# Mutations in a minibinder against corrinoid adenosyltransferase

The target is a bacterial corrinoid adenosyltransferase: MSIVTATGDQGQTSLFSGERVWKDDPRVEAYGCLDELDAHVADARHLVQDARVREILEQIQNQLGRVMGQLASRSAAFPKAITTADVQELTSLIRSLEEKTPLHGLVVIGSLPASAKLDICRTIARRAERRIVSLARAESVAEELLQYVNRLSDLFFILARGLEAAEGAIRYKQ

The starting minibinder is: MINTDNFTEDEKKVLEKLKEIIKEMKEKGEEVTLDTVWDKFLKEYAHELMDGPDYAKLSKAVEELI

Modelled complex:
């Protein structure tokens, strides 16, 4: 007995199930990377003990829902599309975190379990960005969407460093 | 009563979930606006979305329901 249900017969499939067929559809690839990123952010959120960082990660998951919805829609009128204000808010957050954690050189990443998970999130965000760029070659993609995803890797980097700094665990390359 | 004659089957499915969300939010005394309804919908279903539905048409339907 297969636990994989046929579309529509178990009620476990999505309302708009994105079936991954045997082709390299750029939209499917981009959506899948963001879905993967969301799962890893959730995992990171459970590893982090800092309440402010947990709250930030929860908000990023909400924003990833908007990103995925926007990618799922071909309509420019998607009601929760990422806006310029969203990009500016994320950029301002990153800048404030960088001010709290000044770095003095090249860093050896992943010095704590939680920071290592955030560094994994960073690399997945970079892959998601590449998949969205691939999609943009075939279809119009909103500039703000690309900008937002581009900023996510910077956010995960500085959050990881902030956790390490709080524990005195930042290690610099020689 | 919302006329869904021009809705696809996928749009009808989304509309039903939106109706359920609106009902639940009203029962809990939560703020019900276009913005809050879509935020809750995406929180629950973003990982299940795909290309297809006309979300602008669905937003107009939500405005009539709230």

All structures and outcomes here are computational predictions, not experimental measurements.

## L42R, E48A and L49R

Each mutant is compared with the baseline, the best design so far, initially the starting binder. Its Leu42 packs against the target's Arg66, Phe78 and Lys80, while loop residues Glu48 and Leu49 make backbone hydrogen bonds to target Ser14 and Tyr31, respectively. The predicted effect of L42R, E48A and L49R on binding is strongly detrimental. No reliable pose emerges, perhaps because two greasy contact residues become charged.

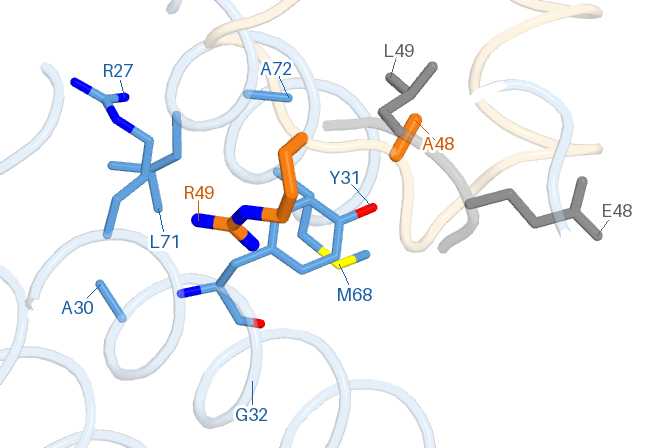
L49R and E48A laid onto the baseline pose near target Tyr31, Met68 and Ala72, with old side chains gray, new ones orange and target residues blue. In every panel, a dashed line is a polar contact in that particular model; some don't hold up in repeat predictions, and the text doesn't count them.

## K17W, M50Y and Y55W

Binder Lys17 touches the target's Leu15, Met50 its Phe16 and Ser17, and Tyr55 its Ser73, Phe78 and Pro79. Under these mutations, predicted affinity holds steady, and the baseline stays. Trp17 has no lasting contact, Tyr50 meets target Val28, and Trp55 hydrogen-bonds to target Ser73 while packing on Ala77, Phe78 and Pro79. Gains and losses may cancel.

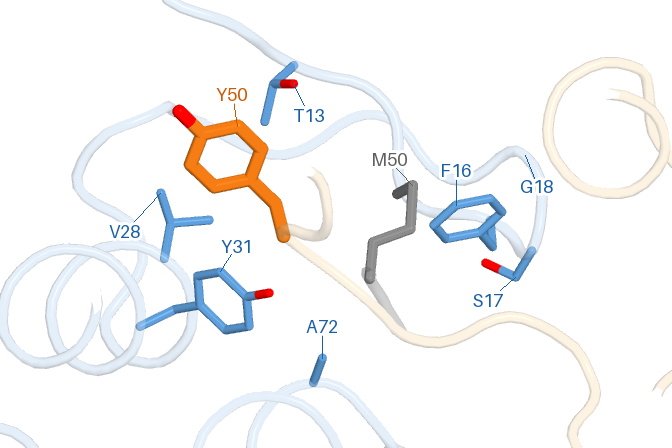
M50Y among target Phe16, Ser17, Val28 and Tyr31.

## A46G and H47S

Binder Ala46 and His47 both make backbone hydrogen bonds to the target's Tyr31, and Ala46 also rests on its Gly65. With A46G and H47S, computed binding deteriorates versus the baseline. The mutant's placement is uncertain; smaller side chains may leave the loop too flexible to present its backbone.

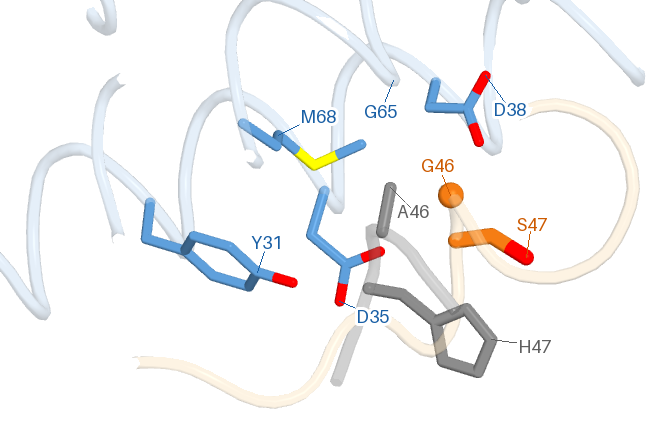
A46G and H47S near target Tyr31, Asp35, Asp38 and Gly65.

## V14A, D39Y and L49F

Binder Val14 and Leu49 lean on the target's Phe16, Leu49 also meets its Tyr31, and Asp39 forms a salt bridge with its Lys80. This mutant's modelled grip is much looser than before. Without a dependable pose the cause is unclear, although tyrosine cannot preserve the charge pair.

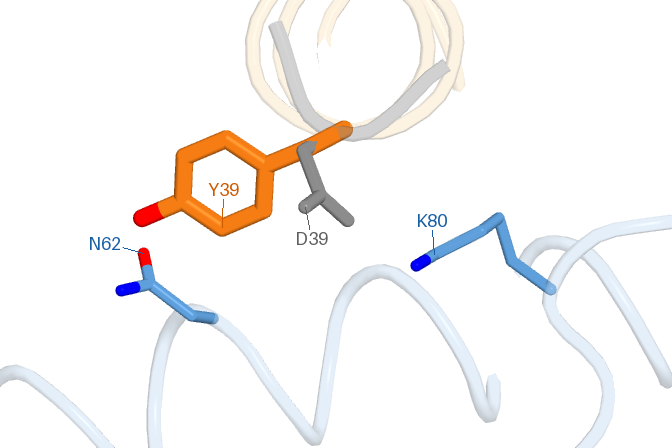
D39Y laid onto the baseline pose near target Asn62 and Lys80.

## L49Q and P53D

Leu49 and Pro53 of the binder loop both pack against the target's Phe16. The binder bearing L49Q and P53D is predicted to stick less well than the baseline. It finds no clear position, plausibly because polar groups suit an aromatic surface poorly and the loop loses a stiffening proline.

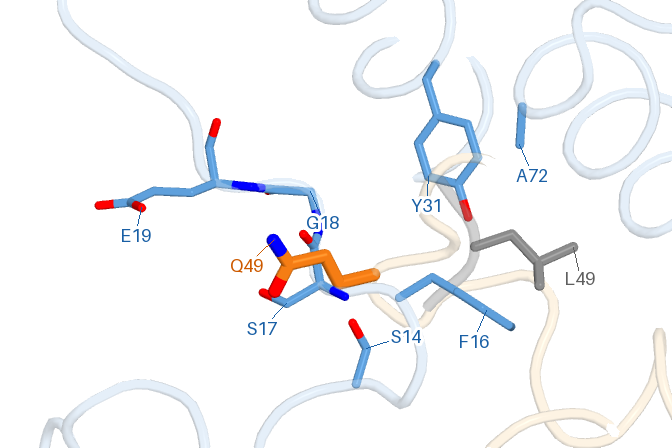
L49Q laid onto the baseline pose near target Phe16, Tyr31 and Ala72.

## L42F, E48M and L49A

Binder Leu42 lies against the target's Arg66, Phe78 and Lys80, Glu48 bonds to its Ser14, and Leu49 covers its Phe16 and Tyr31. The computed effect on binding is detrimental, and the docking is unresolved. All three replacements are nonpolar, which suggests that shape matters as well as hydrophobicity.

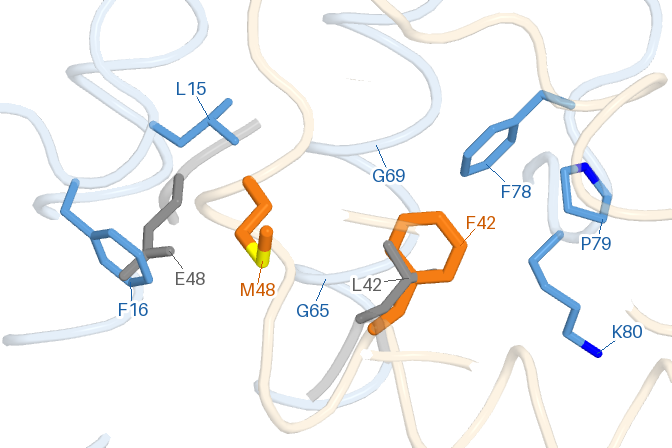
L42F and E48M near target Phe16, Gly65, Phe78 and Lys80.

## V14Q and E48V

Binder Val14 touches the target's Phe16, and Glu48 has its backbone hydrogen bond to target Ser14. Under V14Q and E48V, expected affinity goes down. No trustworthy structure shows why, though glutamine could weaken a nonpolar contact and branched valine could constrain the loop.

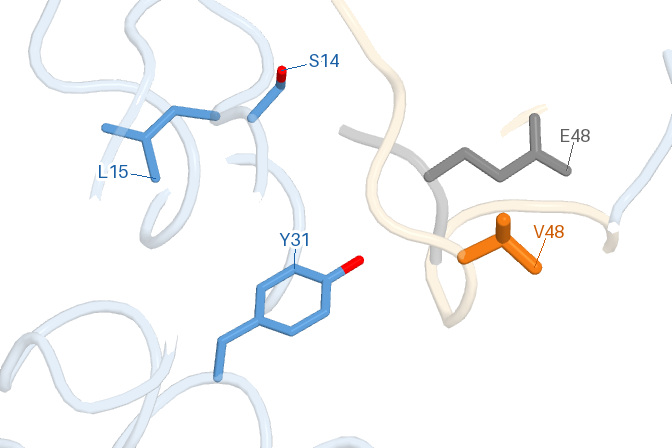
E48V beside target Ser14, Leu15 and Tyr31.

## A46K, D51I and A56G

Binder Ala46 contacts the target's Tyr31 and Gly65. Asp51 bonds backbone to backbone with target Ala72 and forms a salt bridge with Arg74, while Ala56, in the third helix, grazes target Ala77. With A46K, D51I and A56G, predicted binding improves greatly, and this mutant becomes the baseline.

The pose shifts. Lys46 keeps alanine's contacts and adds a salt bridge to the target's Asp38 and a hydrogen bond to its Gln61 backbone. Ile51 packs on target Arg27, Val28, Tyr31 and Ala72; Gly56 makes only glancing contact. Binder Glu11 now pairs with target Arg74, and binder His47 hydrogen-bonds to target Asp35 and Asp38. The gain plausibly comes from matching an acidic patch with a cation and a largely nonpolar patch with a hydrocarbon, though no mutation is tested alone.

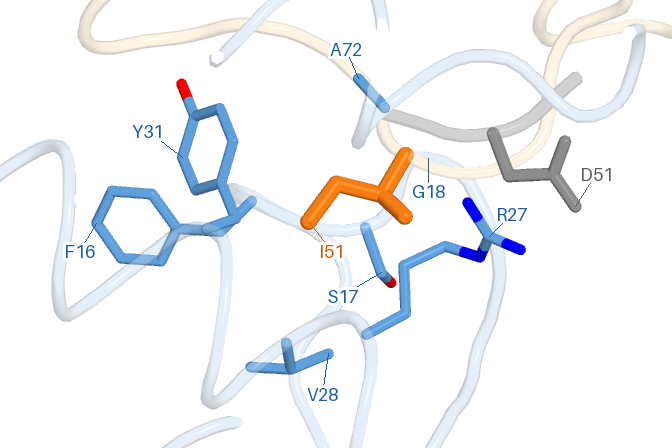
D51I among target Arg27, Val28, Tyr31 and Ala72.

## L34V and M50Y

Binder Leu34 has no persistent target contact, and Met50 now only brushes the target's Phe16, Ser17 and Ala72. The mutant's predicted grip is tighter than before, and both mutations are carried forward. Val34 remains off the target, whereas Tyr50 packs on target Phe16. Aromatic packing is the likelier explanation, but an indirect effect of Val34 is possible.

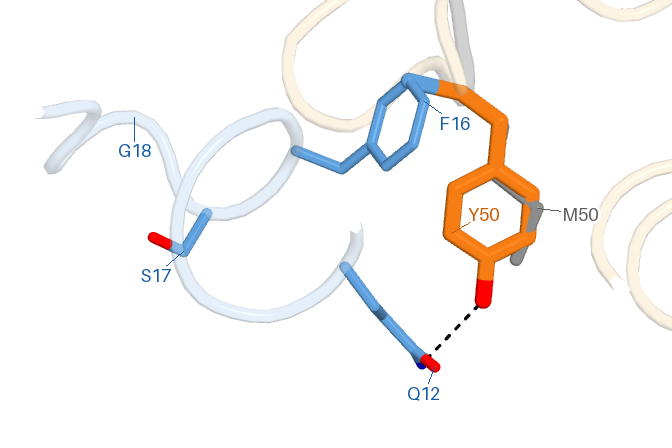
M50Y beside target Gln12, Phe16, Ser17 and Gly18.

## W38F, S59G and K60E

Binder Trp38 packs on the target's Pro79 and Lys80, Ser59 touches its Pro79, and Lys60 makes no steady contact. The binder bearing these mutations is expected to stick better and becomes the baseline. Phe38 adds target Phe78 to its contacts, and binder Val34 now reaches target Pro79. Gly59 scarcely touches that proline, and Glu60 stays clear. Smaller side chains may let this target loop settle closer.

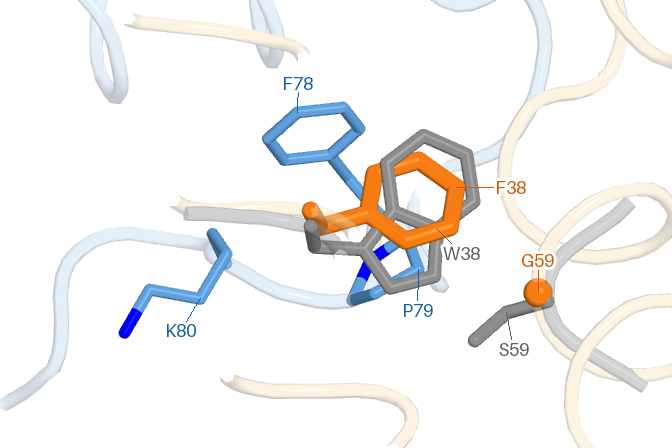
W38F and S59G against target Phe78, Pro79 and Lys80.

## D10L, E11F and L49V

Binder Asp10 touches the target's Ser17, near the like-charged Glu19, and Glu11 pairs with its Arg74. Leu49 now packs on target Tyr31, Met68 and Ala72. The predicted effect on binding is severely detrimental, with no credible pose. Losing a salt bridge and shortening the leucine may outweigh any relief of repulsion.

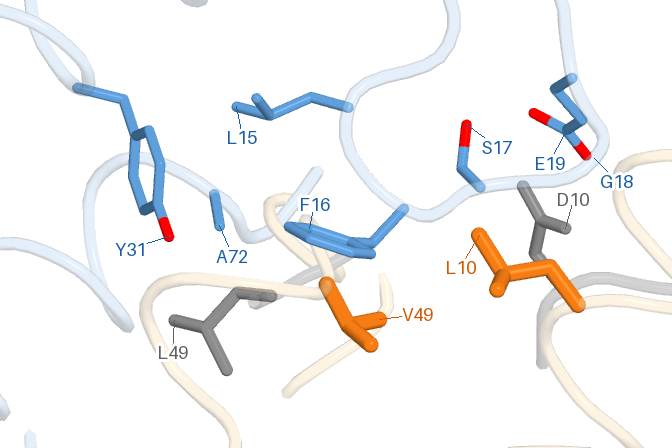
L49V and D10L laid onto the baseline pose near target Ser17, Glu19, Tyr31 and Ala72.

## L42A, K46S and I51D

Binder Leu42 packs on the target's Gly65, Arg66, Phe78 and Lys80, Lys46 pairs with its Asp38, and Ile51 covers the patch around its Val28 and Tyr31. Under these mutations, computed affinity falls sharply. The complex is poorly defined, probably because several anchors disappear together.

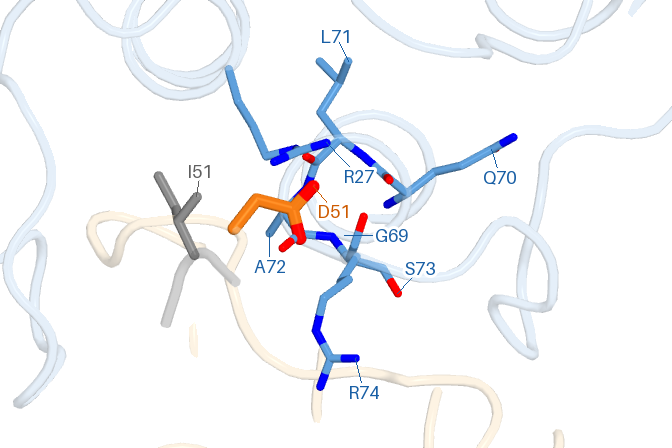
I51D laid onto the baseline pose near target Arg27, Ala72 and Arg74.

## D10R, F38V and L42D

Binder Asp10 sits near the target's Glu19, while Phe38 and Leu42 share its Phe78 and Lys80. With D10R, F38V and L42D, modelled binding deteriorates markedly, and no firm placement is found. Arginine could complement the glutamate, but stripping nonpolar cover from target Phe78 may cost more.

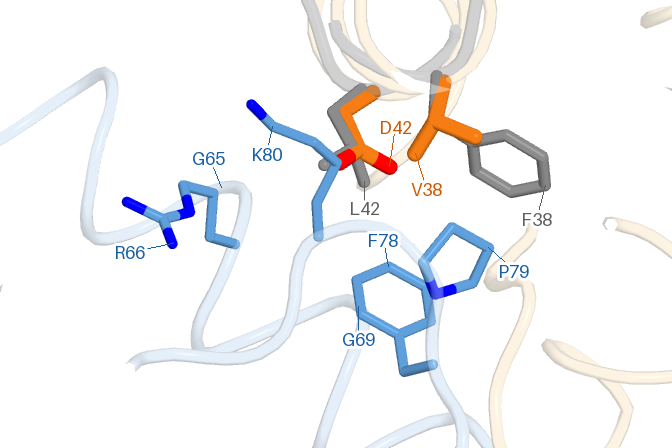
L42D and F38V laid onto the baseline pose near target Arg66, Phe78, Pro79 and Lys80.

## V34T, D39N and L42I

Binder Val34 rests on the target's Pro79, Asp39 pairs with its Lys80, and Leu42 lies between its Gly65 and Phe78. The mutant's expected grip is far looser than before. Thr34 only skims the proline, Asn39 offers a hydrogen bond in place of the salt bridge, and Ile42 keeps leucine's partners. Binder Gly56 gains a backbone bond to target Ala77, while binder Asp54 stops packing on target Ser75. The lost charge is one plausible cause.

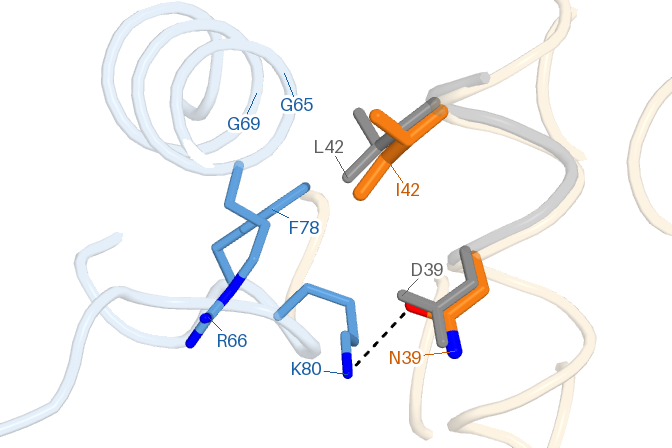
L42I and D39N near target Gly65, Arg66, Phe78 and Lys80.

## Y50M and G59S

Binder Tyr50 packs on the target's Phe16 and Ser17, and Gly59 lies just within reach of its Pro79. The binder bearing these two reversions is predicted to stick worse than the baseline. Met50 retains only target Phe16. Ser59 packs on target Pro79, but binder Val34 loses that proline and binder Phe38 loses target Phe78. Serine may hold the target loop away, although the methionine could also contribute.

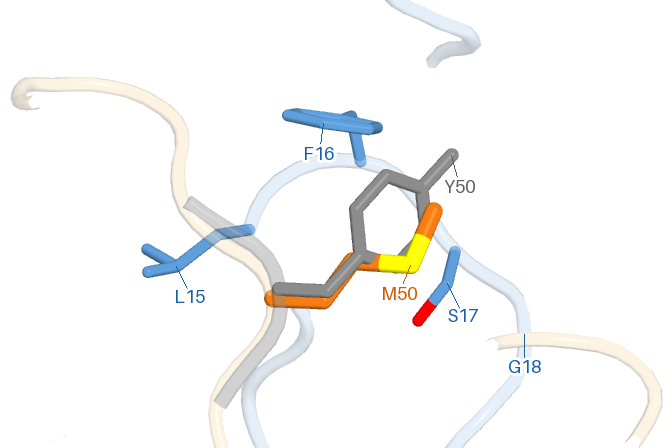
Y50M near target Leu15, Phe16, Ser17 and Gly18.

## D39N, L42I and H47S

Binder Asp39 and Leu42 both contact the target's Lys80, and His47 hydrogen-bonds to its Asp35 and Asp38. The computed effect on binding is strongly detrimental. Asn39 again gives up the salt bridge, Ile42 loses target Arg66, and Ser47 bonds only to target Asp35, though binder Lys46 gains packing on target Asp38. Both mutants combining D39N and L42I fare much worse, which casts suspicion on the pair without separating them.

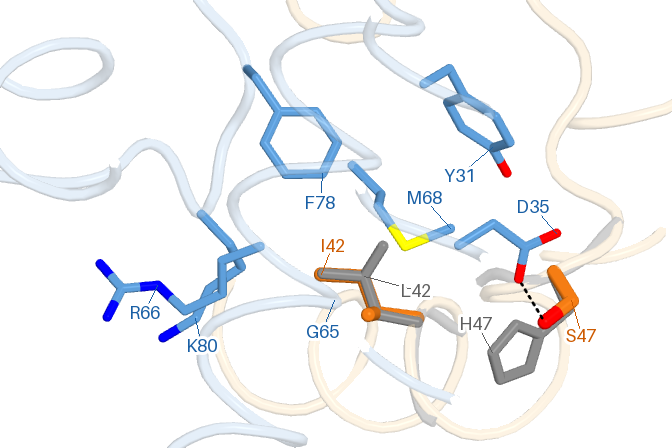
L42I and H47S near target Tyr31, Asp35, Arg66 and Phe78.

## D39E and L42E

Binder Asp39 pairs with the target's Lys80, beside Leu42 on its Arg66 and Phe78. Under D39E and L42E, predicted affinity drops steeply, and the pose is indeterminate. Despite the basic neighbours, position 42 seems to need nonpolar packing more than an acid; the longer Glu39 may also fit poorly.

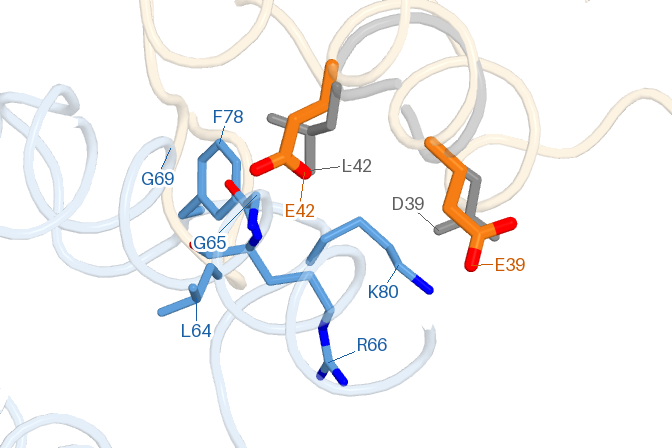
L42E and D39E laid onto the baseline pose near target Arg66, Phe78 and Lys80.

## L42Y and E48D

Binder Leu42 fits against the target's Gly65, Arg66, Phe78 and Lys80, and Glu48 now packs on its Phe16. With L42Y and E48D, expected binding deteriorates greatly. No convincing complex is obtained; tyrosine may be too bulky, and aspartate too short to preserve the packing.

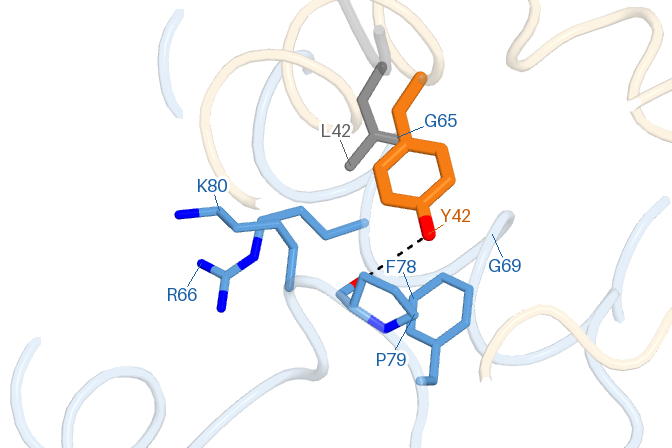
L42Y near target Gly65, Arg66, Gly69 and Phe78.

## What the target asks of a binder

The best design carries L34V, W38F, A46K, M50Y, D51I, A56G, S59G and K60E, and is predicted to bind far better than the start, with a confidently modelled interface: MINTDNFTEDEKKVLEKLKEIIKEMKEKGEEVTVDTVFDKFLKEYKHELYIGPDYGKLGEAVEELI

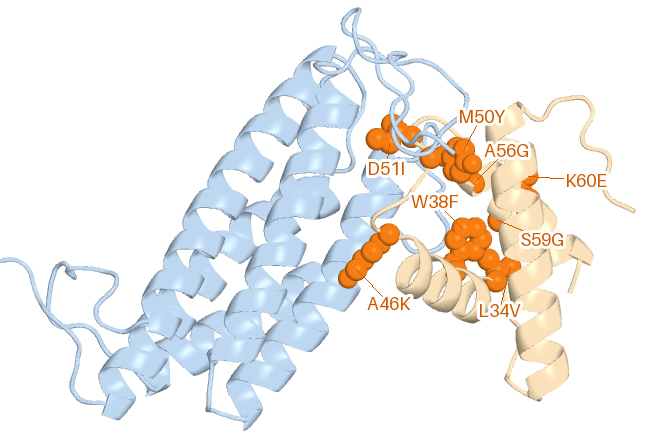
The final complex, with the target pale blue, the binder pale orange and side chains that differ from the start as orange spheres.

The predictions favor a binder loop that meets both polar and nonpolar surfaces. Lys46 and His47 supply a cation and hydrogen bonds to the target's acidic Asp35 and Asp38. Aliphatic Leu49 and Ile51 cover target Tyr31 and Ala72, while aromatic Tyr50 rests on target Phe16. Backbone hydrogen bonds further tie the loop to target Tyr31, Ala72 and Arg74.

Around the target's Phe78, Pro79 and Lys80, the predictions favor close nonpolar packing from binder Val34, Phe38, Leu42 and Tyr55, with room left by Gly59. Acidic side chains suit binder positions 35 and 39, facing target Lys80, and position 11, facing target Arg74.

They disfavor losing those charge pairs, placing an acid at position 51 in the shifted pose, or replacing binder Leu42, Glu48 or Leu49, where every mutant tried is predicted to bind worse, even with conservative changes. Because mutations always come in groups, each single-position preference remains an inference.